The target is universal stress protein A, from bacteria: MITIMPETEDNVLAVKATEMLTSEDYEAVFIPQLKQMIAQFGKIRVLFYLDKNFTGWELGAAWDDAVFGLQHRHDFEKVAVVGDQQWVAWATKVGSYFMDGQGATYKLSEFQDAVDWIKQ

The starting design is an 88-residue helical minibinder: SEEDERIRRAAAEELERLHAVLERLEERLERGDDPAAARRDIRRARAIERRVLRILERLPGDDHAGAYAYLEYAMGYIARAERELDRQ

A model of the two together, with the target as the first chain:
């Protein structure tokens, strides 16, 4: 499940992911919101909060994420991932492919640091 | 550059093949009636994954982070699938 967090403002989209993320979560909630904000602001920033009950992506959701990211690769300024140690380790490995710190990873206890960074 | 865009297109084509193989693997795991076919899909998925990694190494990092995210997901998916098959 994806829900919009109150930290969302201006060109920053903050979302909370709980349990399993599905293609429906992406197609009905996440992607429409991303498209709306890209149309309004041009370049946007995303904070993913993977709460402690988060269990991962269905195959279709992982694919929807990858396709959208490739199609819109120039529309993202910053991406932050906040999660427990399991998901932070995964996000750190993925983030190592960013050149200039356009991506960052945080533990759940560091949520405010992630919010401060994404809004800088 | 034109070469970078060609490389991106080649990577995208291989990623589409990887996803199609993983969808077929998922279907086969749900049916549970042909473990040999599922293991063939695992081998094919790993081969495609290696090809994508080689292609992406030729690009600047910030243009394909989403591709690497999918590859990391795919590696985890394949490992879980193989463990399930090994349990029989």

The site is largely helical and hydrophobic. One stretch of the target contributes Trp57, Leu59, Ala62, Trp63, Ala66 and Leu70, followed by Arg73 and His74 in a loop. Another contributes Trp90, Lys93, Val94, Tyr97 and Phe98. The binder meets them mainly with its first and third helices. All structures and binding effects described here are computed, and none has been measured.

## Trial 1: E72R

The predicted effect of E72R on binding is sharply downward. The binder's Glu72, in the third helix, lies against target Lys93 and Val94 and forms a salt bridge with the lysine. With arginine, no reliable binding mode emerges, plausibly because attraction to Lys93 becomes repulsion.

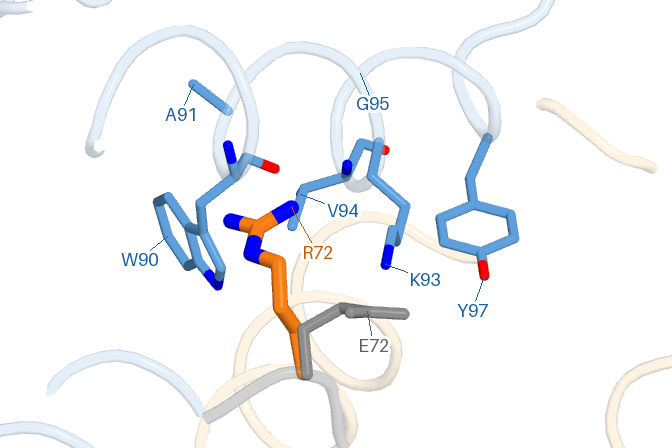
E72R laid onto the parent's pose near target Lys93 and Val94, with the old side chain gray, the new one orange and target residues blue. Each close-up shows one of several predicted models, with close polar atoms joined by dashes; the text counts only contacts that most of the models share.

## Trial 2: H19G

H19G leaves the binder's modelled hold on the target much looser. His19, in the binder's first helix, rests on target Leu59 and Trp63, whereas the variant cannot be placed with confidence. Glycine removes the ring that covers these residues and may also weaken the helix.

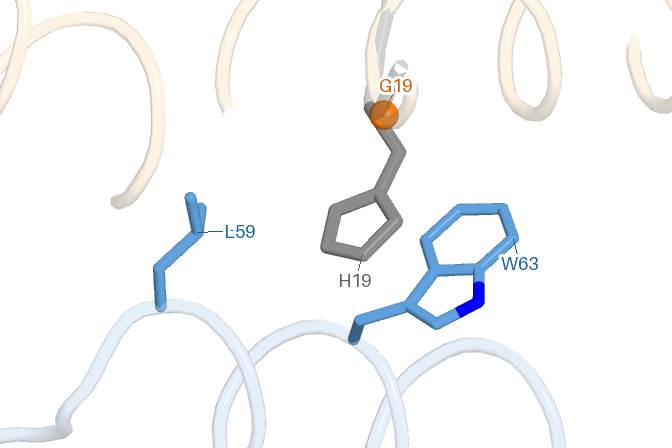
H19G laid onto the parent's pose, with target Leu59 and Trp63.

## Trial 3: A69S

Carrying A69S, the computed complex appears far less stable than that of the parent sequence. The binder's Ala69 touches target Val94, and with serine the pose becomes uncertain. A hydroxyl may be costly to bury against a hydrocarbon that offers no hydrogen bond.

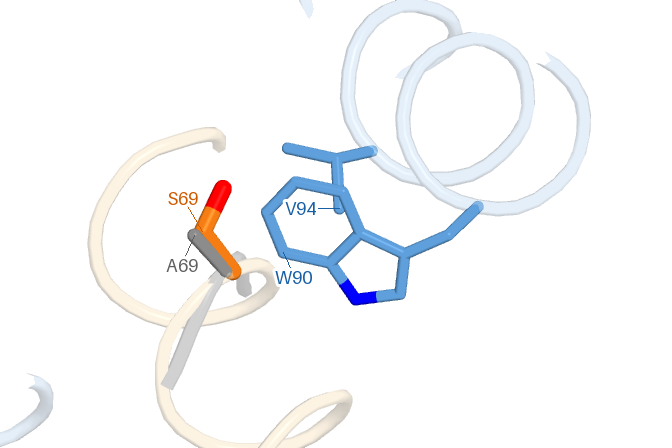
A69S laid onto the parent's pose, with target Trp90 and Val94.

## Trial 4: G61V

By the model's reckoning, G61V makes a much weaker binder. Gly61, at the start of the binder's third helix, grazes target Tyr97 and Met99, while valine grazes only Tyr97. So small a difference does not explain the loss; the backbone may need glycine's flexibility here.

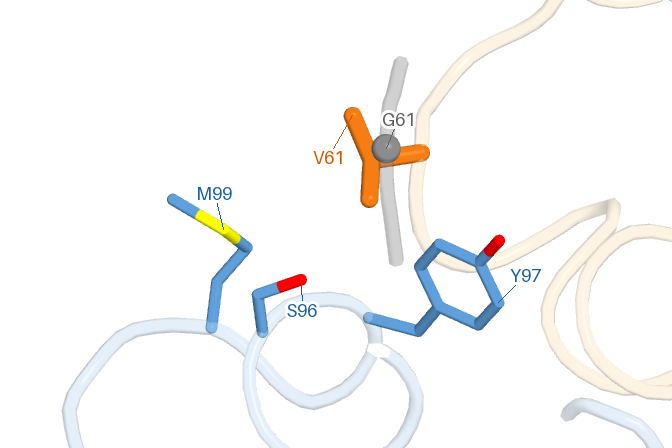
G61V with target Tyr97 and Met99.

## Trial 5: Y70L

Y70L is expected to impair binding severely. The binder's Tyr70 lies across target Ala62, Trp63 and Ala66, and leucine yields no dependable pose. Small alanines leave room for a broad ring, which the shorter, branched leucine probably cannot replace.

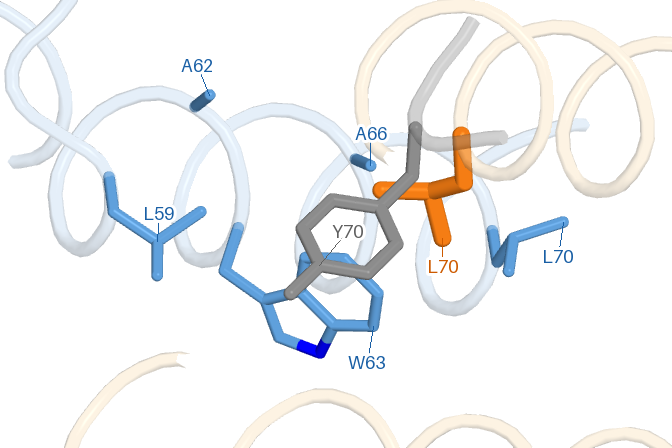
Y70L with target Ala62, Trp63 and Ala66.

## Trial 6: R8F

For R8F, predicted binding moves upward. Arg8, in the binder's first helix, sits against target Arg73, bringing two positive charges together. Phenylalanine keeps that contact and reaches target Leu70, so the gain likely combines relief of repulsion with new hydrophobic burial. Binder Asp63 and Tyr68 also gain contacts with target His74 and Phe98, respectively. R8F joins the parent sequence.

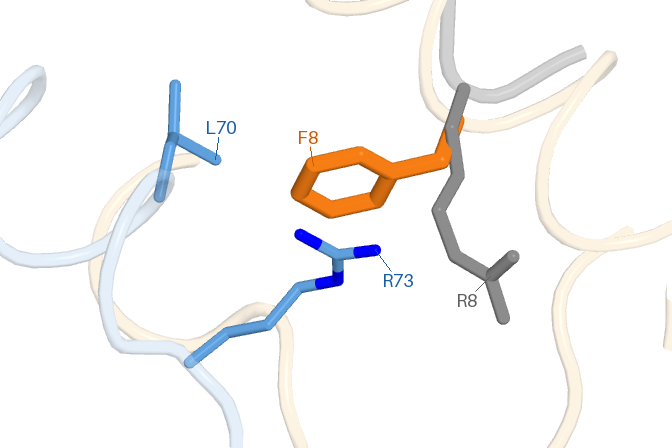
R8F with target Leu70 and Arg73.

## Trial 7: D63L

D63L leaves the predicted hold about as it was. The binder's Asp63 hydrogen-bonds to target His74, whereas leucine only brushes His74 and Arg73. Binder Asp62 also comes near the like-charged target Asp100. The hydrogen bond seems dispensable, perhaps because water can substitute for it. The edit is not kept.

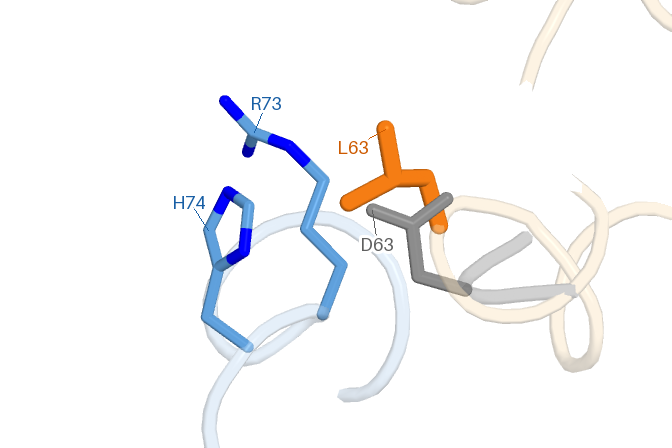
D63L with target Arg73 and His74.

## Trial 8: D62Q

With D62Q, the modelled complex appears about as stable as before. In the current parent sequence, Asp62 rests against target Phe98 and Gln102. Glutamine just skims target Tyr97 and Phe98, and binder Asp63 leaves target His74. These contacts seem to contribute little, and aspartate stays.

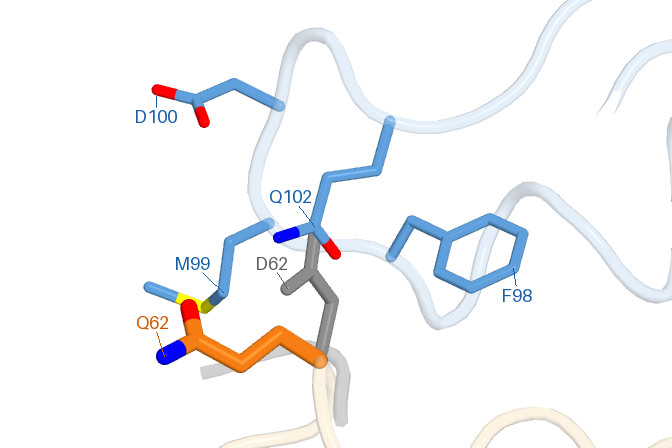
D62Q with target Phe98 and Gln102.

## Trial 9: L15F

The model rates the L15F variant a far weaker binder. Leu15, in the binder's first helix, sits on target Trp63, and phenylalanine touches target Leu70 as well. The pose shifts, however, breaking binder Glu72's salt bridge with target Lys93 and binder Asp63's contact with target His74. The larger ring probably gains its extra contact by displacing the binder.

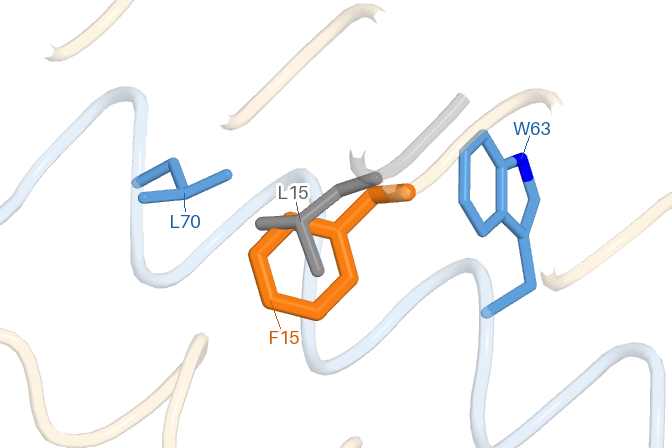
L15F with target Trp63 and Leu70.

## Trial 10: E26L

E26L is predicted to weaken binding greatly. Glu26, in the binder's first helix, leans on target Leu59, but leucine finds no lasting partner. Binder Asp63, Tyr68 and Glu72 also lose contact with target His74, Phe98 and Val94, respectively. A hydrophobic neighbor evidently does not guarantee that a hydrophobic replacement will fit, though the contacts leave the cause unclear.

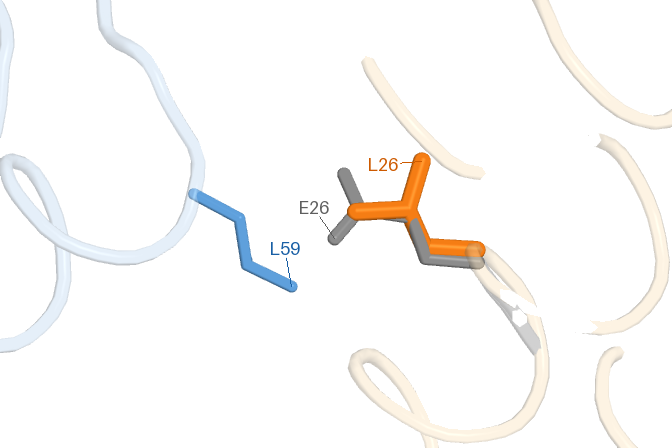
E26L with target Leu59.

## Trial 11: A67V

A67V moves predicted binding in neither direction. Both the binder's Ala67 and its replacement make only glancing contact with target Leu70. Elsewhere, binder Ala69 regains target Val94 while binder Asp63 loses target His74. The added bulk appears to bury little more, and the edit is dropped.

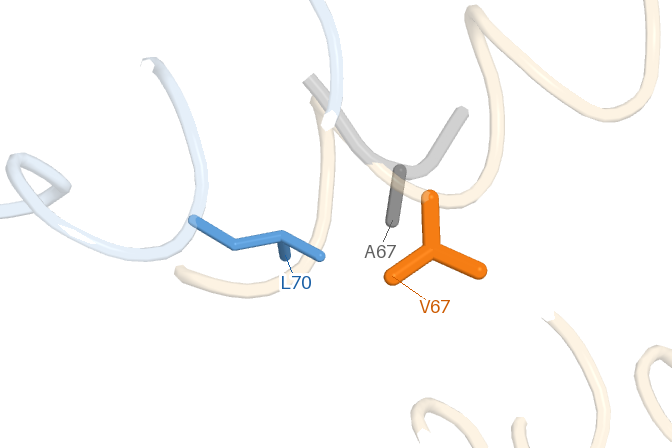
A67V with target Leu70.

## Trial 12: A67G

A67G leaves the computed hold essentially unchanged. Glycine skims target Leu70 as alanine does, although binder Tyr68 slips off target Phe98. With both a larger and a smaller residue tolerated, this side chain seems to matter little at this stage. Alanine remains.

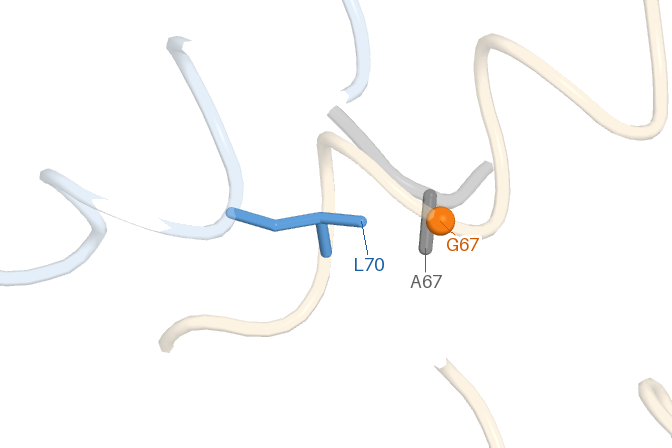
A67G with target Leu70.

## Trial 13: Y70H

Carrying Y70H, the predicted complex appears much less stable. The tyrosine's fit against target Ala62, Trp63 and Ala66 gives way to an uncertain pose. Histidine is aromatic but smaller and more polar, which suggests that a ring alone is not enough.

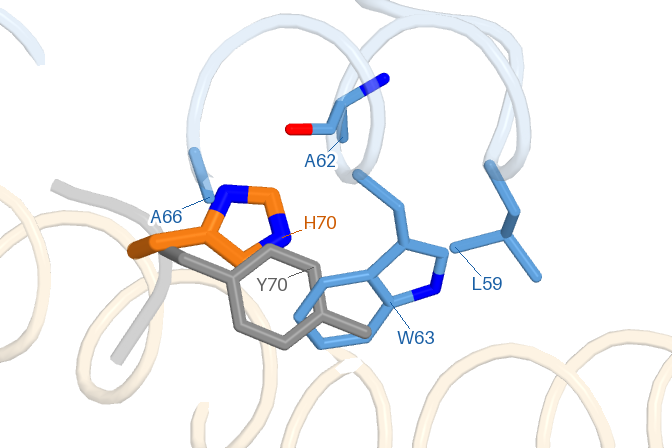
Y70H with target Ala62, Trp63 and Ala66.

## Trial 14: D62E

By the model's reckoning, the D62E variant binds about as well as the parent sequence. Glutamate trades aspartate's packing against target Phe98 and Gln102 for a hydrogen bond to Gln102. Binder Asp63 and Glu72 lose touch with target His74 and Trp90, respectively. The new bond brings no apparent net gain, and the edit is set aside.

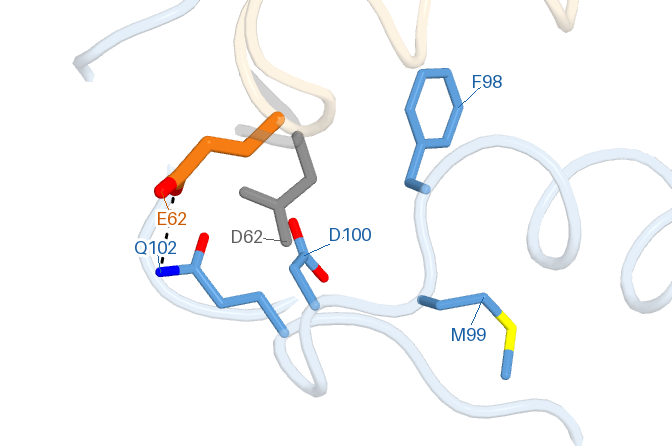
D62E with target Phe98 and Gln102.

## Trial 15: G66A

G66A is expected to improve binding. Gly66, in the binder's third helix, scarcely reaches target Ala66, whereas the new methyl group settles against target Gly69 and Leu70. It probably fills space left by the target's glycine, and alanine also favors helical structure. G66A is carried forward alongside R8F.

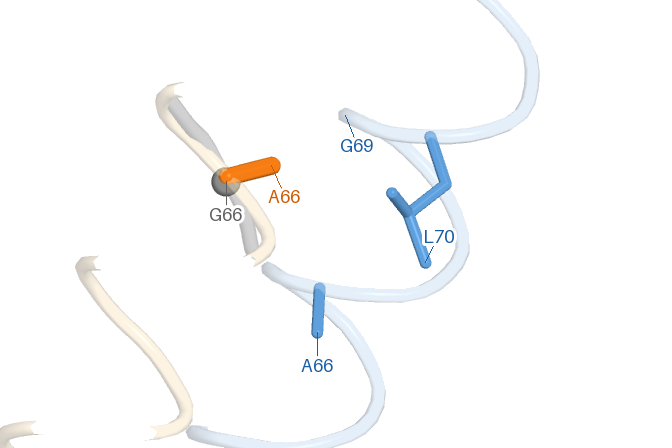
G66A with target Ala66, Gly69 and Leu70.

## Trial 16: E16R

E16R has no clear effect on predicted binding. Glu16, in the binder's first helix, rests on target Trp63, as does arginine, though binder Leu53 loses contact with target Tyr97. Tolerance of a charge reversal suggests that the side chain's carbon stem makes the contact. Glutamate is retained.

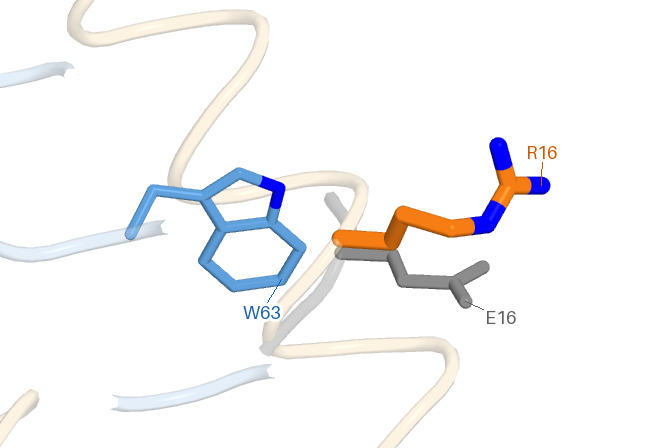
E16R with target Trp63.

## Trial 17: H64V

H64V leaves the modelled hold tighter. His64, in the binder's third helix, has no steady partner on the target. Valine lightly touches target Leu70, and binder Ala67 now sits firmly against that leucine. The benefit may be partly indirect, through better seating of the helix. H64V enters the parent sequence.

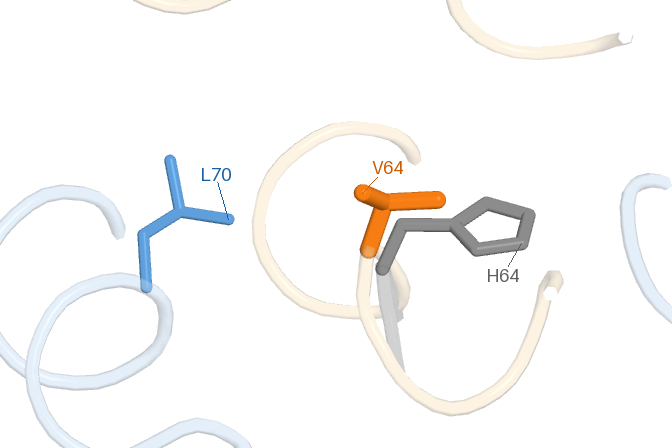
H64V with target Leu70.

## Trial 18: E16M

With E16M, the computed complex appears as stable as that of the parent sequence. Methionine lies on target Trp63 just as glutamate does. Negative, positive and neutral side chains thus perform alike, consistent with a contact that depends on reach more than charge. The edit is not adopted.

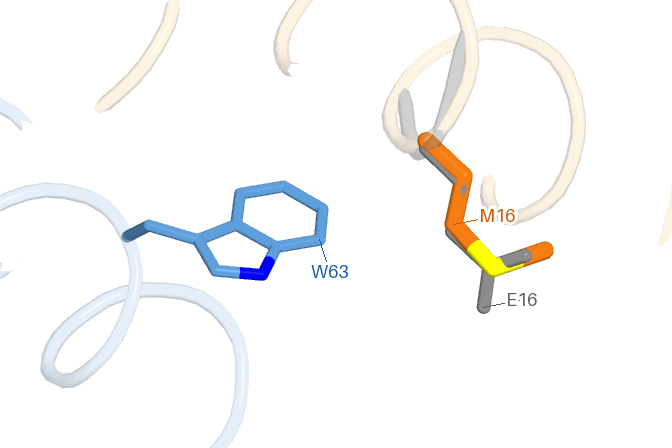
E16M with target Trp63.

## Trial 19: Y70R

The model judges the Y70R variant a much weaker binder. Arginine yields no trustworthy pose, where tyrosine covers target Ala62, Trp63 and Ala66. It brings a charge to a nonpolar patch and, like leucine and histidine, presumably fails to match tyrosine's broad aromatic face.

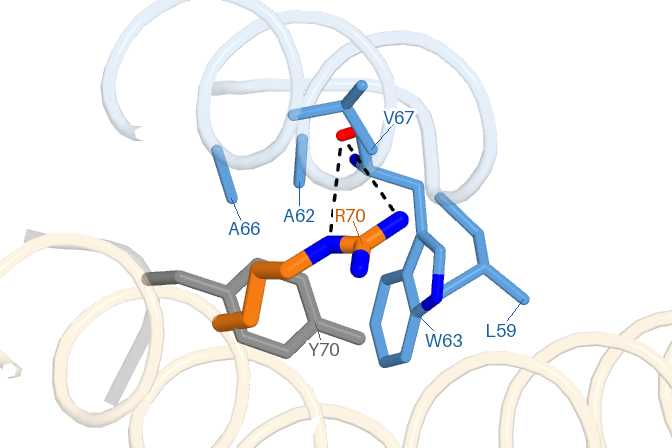
Y70R with target Ala62, Trp63 and Ala66.

## The resulting design

The best design carries R8F/H64V/G66A. Its interface is modelled with confidence, and it is predicted to bind far better than the starting design: SEEDERIFRAAAEELERLHAVLERLEERLERGDDPAAARRDIRRARAIERRVLRILERLPGDDVAAAYAYLEYAMGYIARAERELDRQ

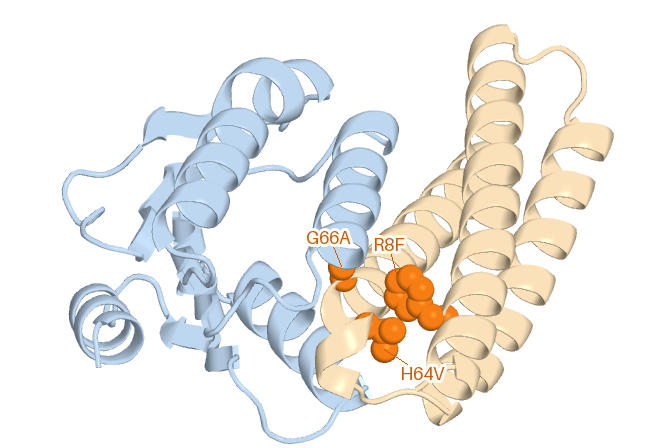
The final complex, with the target pale blue, the binder pale orange and the changed side chains as orange spheres.

## What the target wants

The predictions favor close coverage of the target's Leu59 and Trp63 region. On the binder, this means tyrosine at 70, leucine rather than a bulkier ring at 15, histidine rather than glycine at 19, and glutamate rather than leucine at 26. Binder Tyr73, never varied, adds hydrogen bonds to the backbone of target Trp57 and Leu59.

Across the site, the models prefer binder Ala69 to serine, and Glu72 to arginine beside target Lys93. In the final model, that glutamate lies against target Trp90, Lys93 and Val94 and hydrogen-bonds to target Tyr97, without the original salt bridge. Binder Tyr68, also untested, covers target Tyr97 and Phe98.

Every predicted gain adds nonpolar contact around target Leu70, through phenylalanine at binder position 8, valine at 64 and alanine at 66. Binder positions 16, 62, 63 and 67 tolerate the replacements tried. The predictions argue against positive charge facing target Arg73 or Lys93, against replacing binder Gly61 with valine, and against bulk that gains one contact by shifting the whole binder.